A minibinder for a Trebonia aldolase/citrate lyase family protein

The target, an aldolase/citrate lyase family protein from Trebonia sp., or possibly one domain of it: MDSEYRPRRTCMSVPASSERFLAKARELAADEVMLDLEDSVAPAAKDTARDLAVGALKAGGWDGRLVAVRINGASTPWAYKDVIAVVEGAPGAVDSLVLPKVTSPSAVSWLDLLLGQAEQVAGLPPGA

The 63-residue starting binder: MKIIPELDDPDDSVRSRATIDRNAPPGTPSAVPARDADGRPILLIIRRREDGEFEWVEILLDQ

Folding the sequences together gives this model.
């Protein structure tokens, strides 16, 4: 038995505050992995989760998968630090940033601008 | 890097997402299901203007 018959596009959400779950996520056969800094991470753990996520991204082992990071919402004091740390700390390792709880287009414009600046510092092509 | 705006619907168990290709030409639409302030289902069209800023257009779906 049995059940690997059906092809699928799967995404695993992993709380970045847990070294154990980060290590486990590398072993799984999911098509996508989302490292979560937001809803699955308590406020007191958000700075630590950011550091753990960057460390996990720098360590490698994500080849063959799409990697996303869900940052904290644009209105929080963690969001800008999340973006800078991921892009500059692990350049080229992340395919997408998930911006949660979007309520206006200005949040998207803000993230687009900040990403462009961080990509420039990291030596990445714009939108890469 | 792509941006994935994620919208919550407090009356729905599923968050809605779009994927924004930051290198797409201005005006390229990305569509995401959403609800307006009255809870009515809409399609939210997200696109970059010529000045580089993002804008949203709401299209009512239940008319």
């Amino acid at each position: 038995m049995d059940s690997e018959y059906r092809p699928r596009r799967t995404c695993m959400s992993v709380p970045a505050s847990s070294e154990r779950f980060l290590a486990k996520a590398r072993e799984l056969a999911a098509d996508e992995v989302m490292l979560d800094l937001e809803d699955s991470v308590a406020p007191a753990a958000k700075d630590t989760a950011r550091d753990l996520a960057v460390g996990a991204l720098k360590a490698g082992g994500w080849d063959g998968r799409l990697v996303a990071v869900r940052i904290n919402g644009a209105s929080t004091p963690w969001a800008y630090k999340d973006v800078i740390a991921v892009v500059e700390g692990a350049p080229g390792a992340v395919d997408s940033l998930v911006l949660p709880k979007v309520t206006s287009p200005s949040a998207v414009s803000w993230l687009d601008l900040l990403l462009g600046q961080a990509e420039q510092v990291a030596g990445l092509p714009p939108g890469a | 890097m792509k941006i994935i705006p994620e919208l919550d619907d407090p009356d729905d168990s599923v968050r809605s997402r779009a994927t924004i290709d930051r290198n797409a030409p201005p005006g390229t639409p990305s569509a995401v299901p959403a609800r307006d302030a009255d809870g009515r289902p809409i399609l939210l069209i997200i696109r970059r203007r010529e000045d580089g800023e993002f804008e949203w257009v709401e299209i009512l779906l239940d008319q």

The site comprised a target strand (S96 to P100), the loop after it (K101 to S104) and a helical face running from P105 to E119, with the charged E38, D39 and R70 nearby. The binder's first strand paired with the target strand, while its fifth lay against the loop and helix. All structures were computed, and the changes in binding came from a model's assessment of those interfaces rather than from measurement. Every substitution below was in the binder, and each mutant was made from, and compared with, the best design so far.

1. N23Q with F54N was predicted to destabilize the complex greatly. Binder F54 had rested against target V108 and D112, with a backbone hydrogen bond to S109; asparagine offered only a hydrogen bond to D112. Binder Q23 kept the bond to target P126, so the missing ring was the likelier cause.

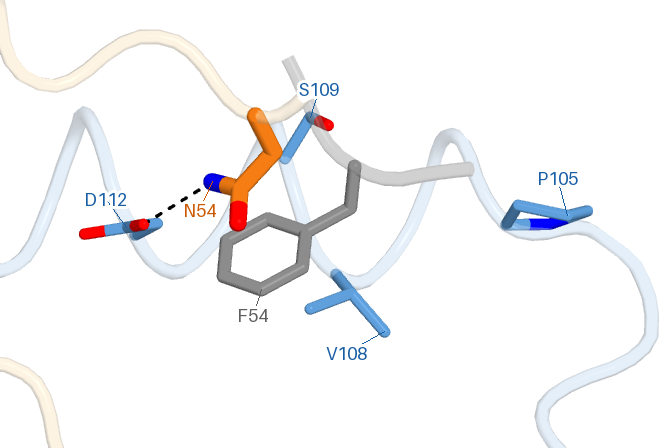
F54N beside target P105, V108, S109 and D112, with the old side chain gray, the new one orange and target residues blue. The close-ups each come from a single predicted structure, whose polar contacts are dashed; the text follows the consensus of the predictions, so the two can differ.

2. The P5L, E6M, E53R mutant was less likely to bind, by the model. Leucine reached more of the target's nonpolar surface, but methionine gave up the salt bridge to target R70, and arginine lost the hydrogen bond to target S109. Binder R15 also lost its salt bridges. The polar losses may have outweighed the added packing.

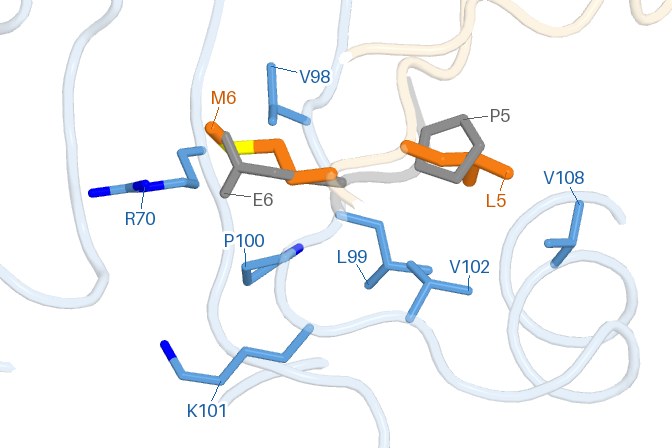
E6M and P5L with target R70, V98 to V102, and V108.

3. Together, P5V, N23R and F54Y were predicted to stabilize the complex. Valine extended contact from target V102 to V108. Tyrosine kept an aromatic ring against the helix, adding contact with target P105 and S109 and a hydrogen bond to D112. Arginine traded the bond to target P126 for contact with G127. No substitution could be credited alone, and all three were carried forward in the new best design.

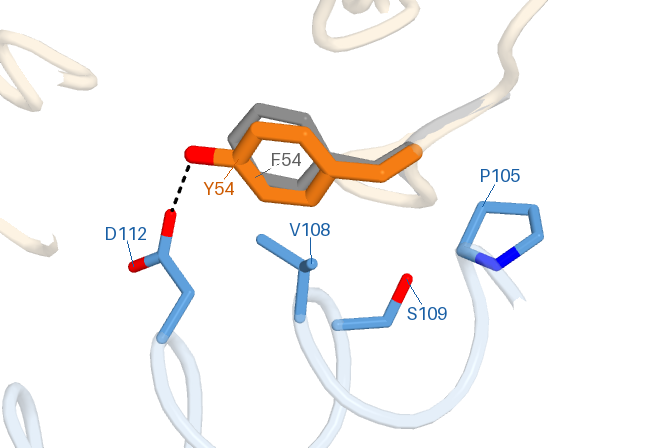
F54Y with target P105, V108, S109 and D112.

4. By the model, G52S, E53D and Y54T made binding far less likely. None of the new residues held a lasting contact with the target, and binder W56 slipped off target V102 and T103. The shorter side chains at 53 and 54 probably left the fifth strand poorly anchored.

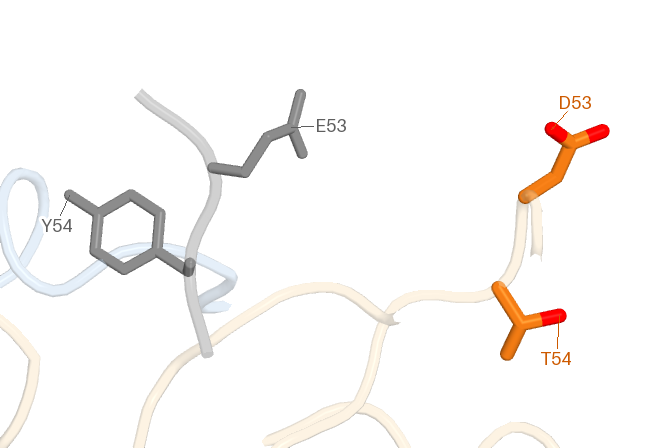
Y54T and E53D, with the old binder overlaid on the new pose and no target residue near enough to draw.

5. I3M with E55K left predicted stability about the same, and neither was kept. Methionine covered target L111, D112 and L115 as isoleucine had, consistent with room for either nonpolar shape. Binder position 55 only grazed target P105, whichever charge it carried.

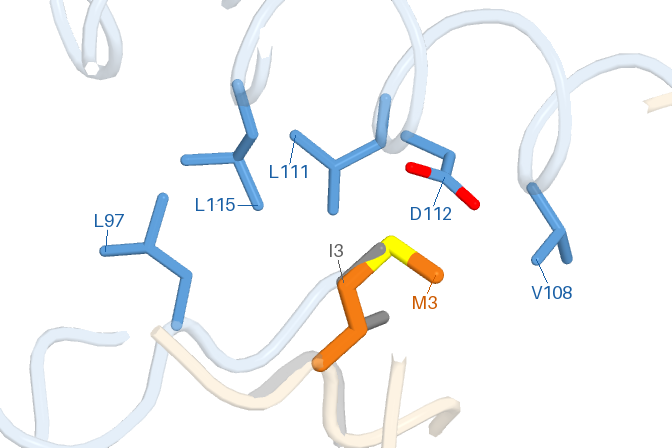
I3M among target L97, V108, L111, D112 and L115.

6. The D12G, V14G, R23N mutant was about as likely to bind, by the model, and was not adopted. Binder positions 12 and 14 stayed clear of the target, and N23 merely brushed target P126 and G127. This hinted that the arginine had contributed little to mutant 3.

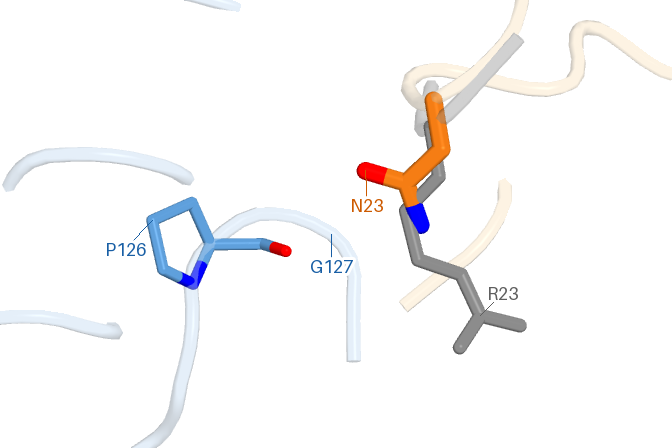
R23N near target P126 and G127.

7. V5L with W56Y was predicted to destabilize the complex. Leucine added target L99 to its contacts, but tyrosine covered only S104 and P105, where tryptophan had also spanned V102 and T103. The smaller ring was a plausible cause, although L5 had now appeared in two less favored mutants.

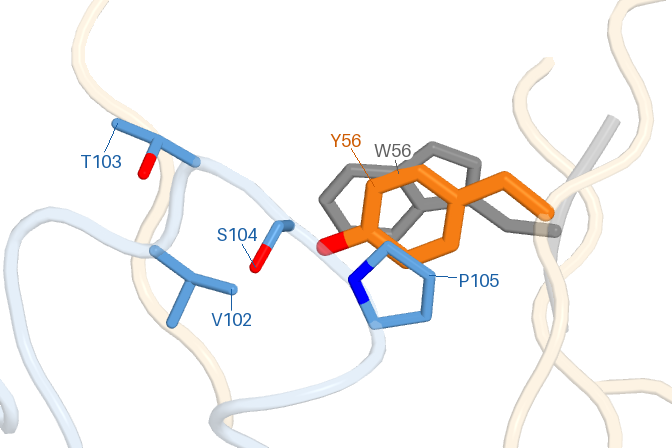
W56Y against target V102, T103, S104 and P105.

8. A large predicted destabilization followed M1W, K2L and W56S. Binder W1 retained methionine's nonpolar partners, and L2 kept the backbone bonds to target D95 and L97, as expected of bonds that need no side chain. Serine, however, reached only target P105, suggesting that uncovering the loop was costly.

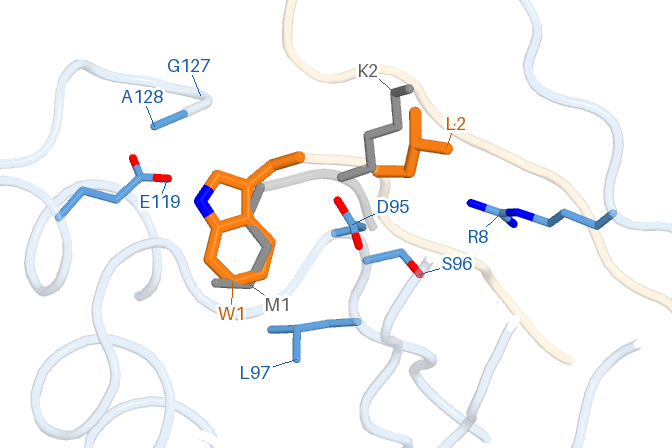
M1W and K2L with target D95, S96, L97, E119, G127 and A128.

9. With M1F and W56H, the binder was much less likely to bind, by the model. Phenylalanine gained target L115 and L124, but the backbone bonds to G127 and A128 disappeared. Histidine, like tyrosine before it, missed target V102 and T103. Either loss could have contributed.

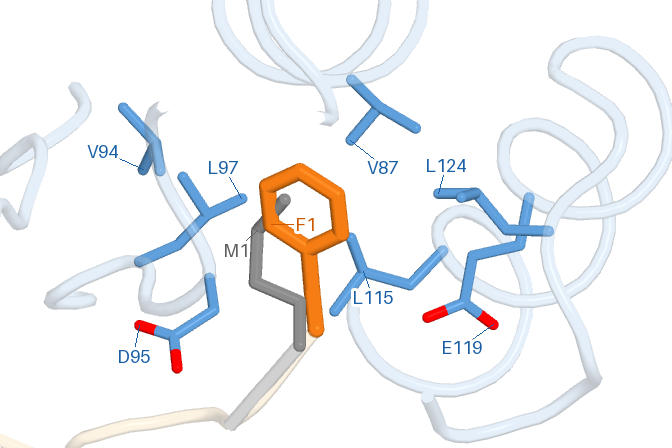
M1F among target V87, V94, L97, L115, E119 and L124.

10. R15I, R22M and Y54H were predicted to destabilize the complex severely. Binder position 15 lost salt bridges to target E38 and D39, and position 22 lost those to D112 and E119. Histidine stayed on the helix but no longer hydrogen-bonded to target D112, leaving that acid without either polar partner.

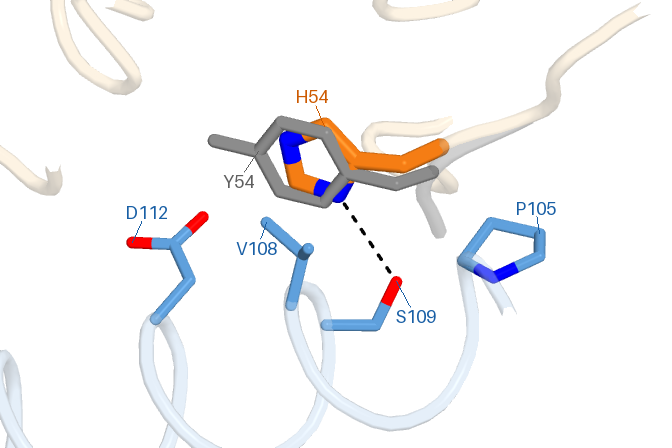
Y54H with target P105, V108, S109 and D112.

11. R15I with E55F made no appreciable difference to predicted stability, and was set aside. Phenylalanine scarcely met target P105, and isoleucine again forfeited both salt bridges. Binder R15 had also lain near the positive target residues R70 and K101, so repulsion may have offset its attraction. By inference, the penalty in mutant 10 came mainly from R22M, Y54H or both.

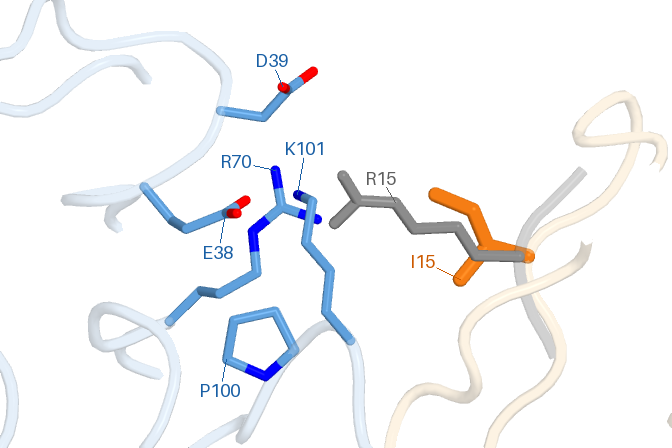
R15I near target E38, D39, R70, P100 and K101.

12. The D8K, S16P mutant was more likely to bind, by the model. Aspartate had touched target K101; lysine also reached T103 and formed a backbone hydrogen bond with V102, apparently extending the strand pairing. Proline made no lasting contact, though it may have stiffened the binder's loop. Their shares could not be separated, and both entered the best design so far.

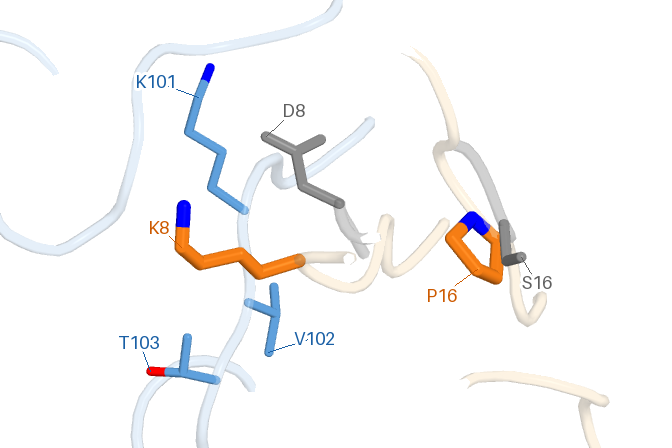
D8K and S16P with target K101, V102 and T103.

13. I4V, R48K and W56Q destabilized the modelled complex greatly. Valine kept the backbone pairing but lost contact with target S96, and glutamine touched only P105 of tryptophan's former partners. A new salt bridge from binder K48 to target D112 evidently did not compensate.

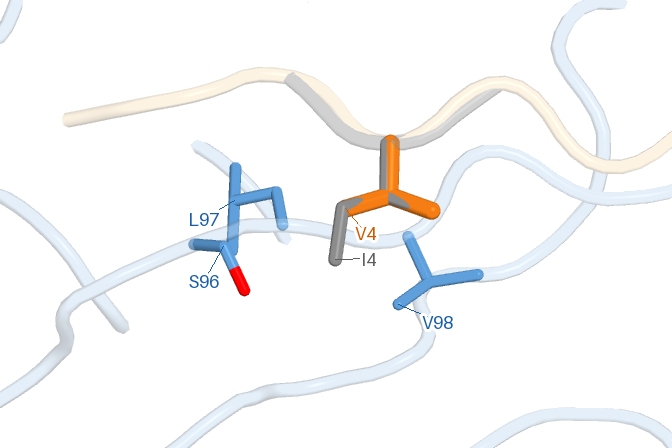
I4V beside target S96, L97 and V98.

14. I4V, R15P and W56Q made binding less likely, by the model. The packing losses at binder positions 4 and 56 recurred, and proline removed the salt bridges to target E38 and D39. The contacts did not explain why the penalty was milder than in mutant 13.

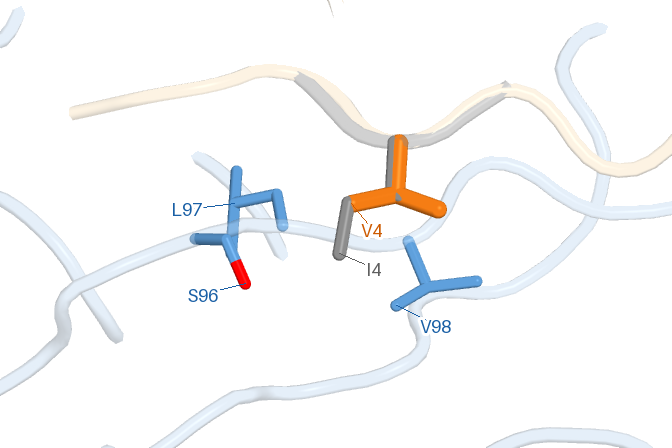
I4V with target S96, L97 and V98.

15. The I4R, K8R, R22W mutant was far less likely to bind, by the model, which could not place it reliably on the target. Its contacts were therefore uncertain. A charge where binder I4 had met target V98, or the loss of binder R22's salt bridges, might have been responsible.

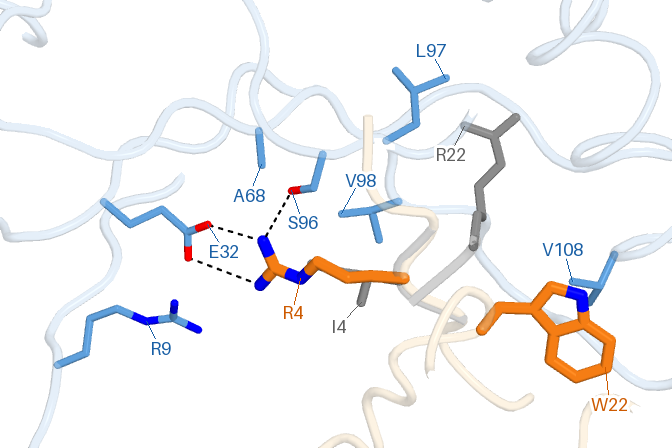
I4R and R22W with target R9, E32, A68, S96 to V98, and V108.

16. K8L, R15P and W56Q were predicted to destabilize the complex. Leucine preserved lysine's contacts, including the backbone bond to target V102, so these did not require a positive charge. Proline lost the salt bridges, and glutamine again reached only target P105. Since R15 had seemed dispensable, W56Q was the leading suspect.

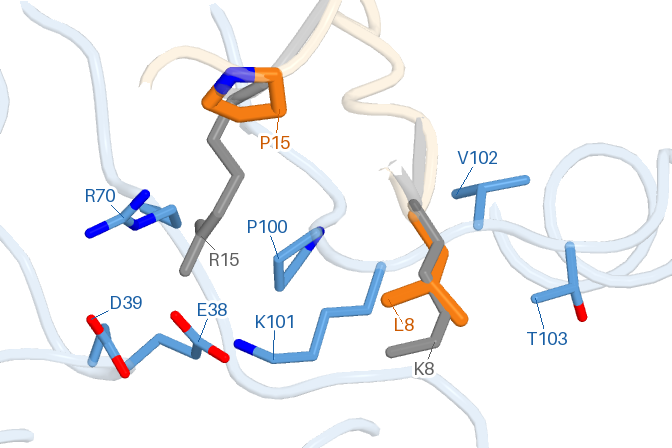
K8L and R15P with target E38, D39, R70 and P100 to T103.

The best design overall was mutant 12, which carried P5V, D8K, S16P, N23R and F54Y. It had a confidently predicted interface and, by the model, was far more likely to bind than the starting design.

Its sequence: MKIIVELKDPDDSVRPRATIDRRAPPGTPSAVPARDADGRPILLIIRRREDGEYEWVEILLDQ

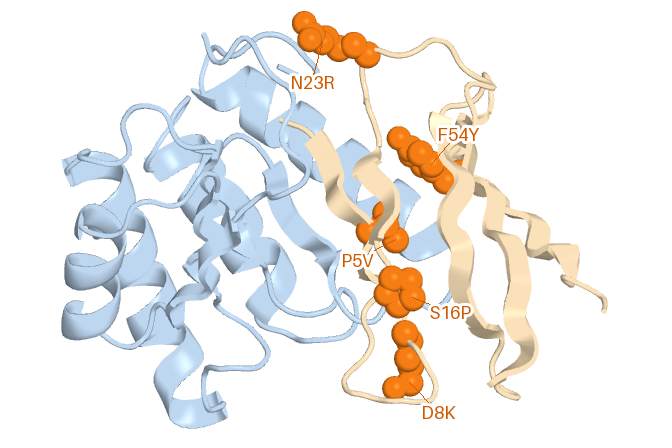
The final complex, with the target pale blue, the binder pale orange and side chains that differ from the start as orange spheres.

Against this target, the predictions favored a binder strand paired along target D95 to V102, bearing nonpolar side chains: M1, isoleucine or methionine at 3, I4 and V5. Binder E6 supplied an acid for target R70, K8 extended the backbone bonding, and R22 paired with target D112 and E119. Two aromatic residues appeared central: binder Y54 on the helix, hydrogen-bonded to target D112, and W56 across target V102 to P105. Every mutant with a smaller residue at either position fared worse, although each carried other substitutions. Binder positions 12, 14, 15, 23 and 55 seemed tolerant. With the same caution, the predictions argued against an aromatic residue at 1, a shorter or charged one at 4, leucine at 5, and removal of the charge at 6 or 22.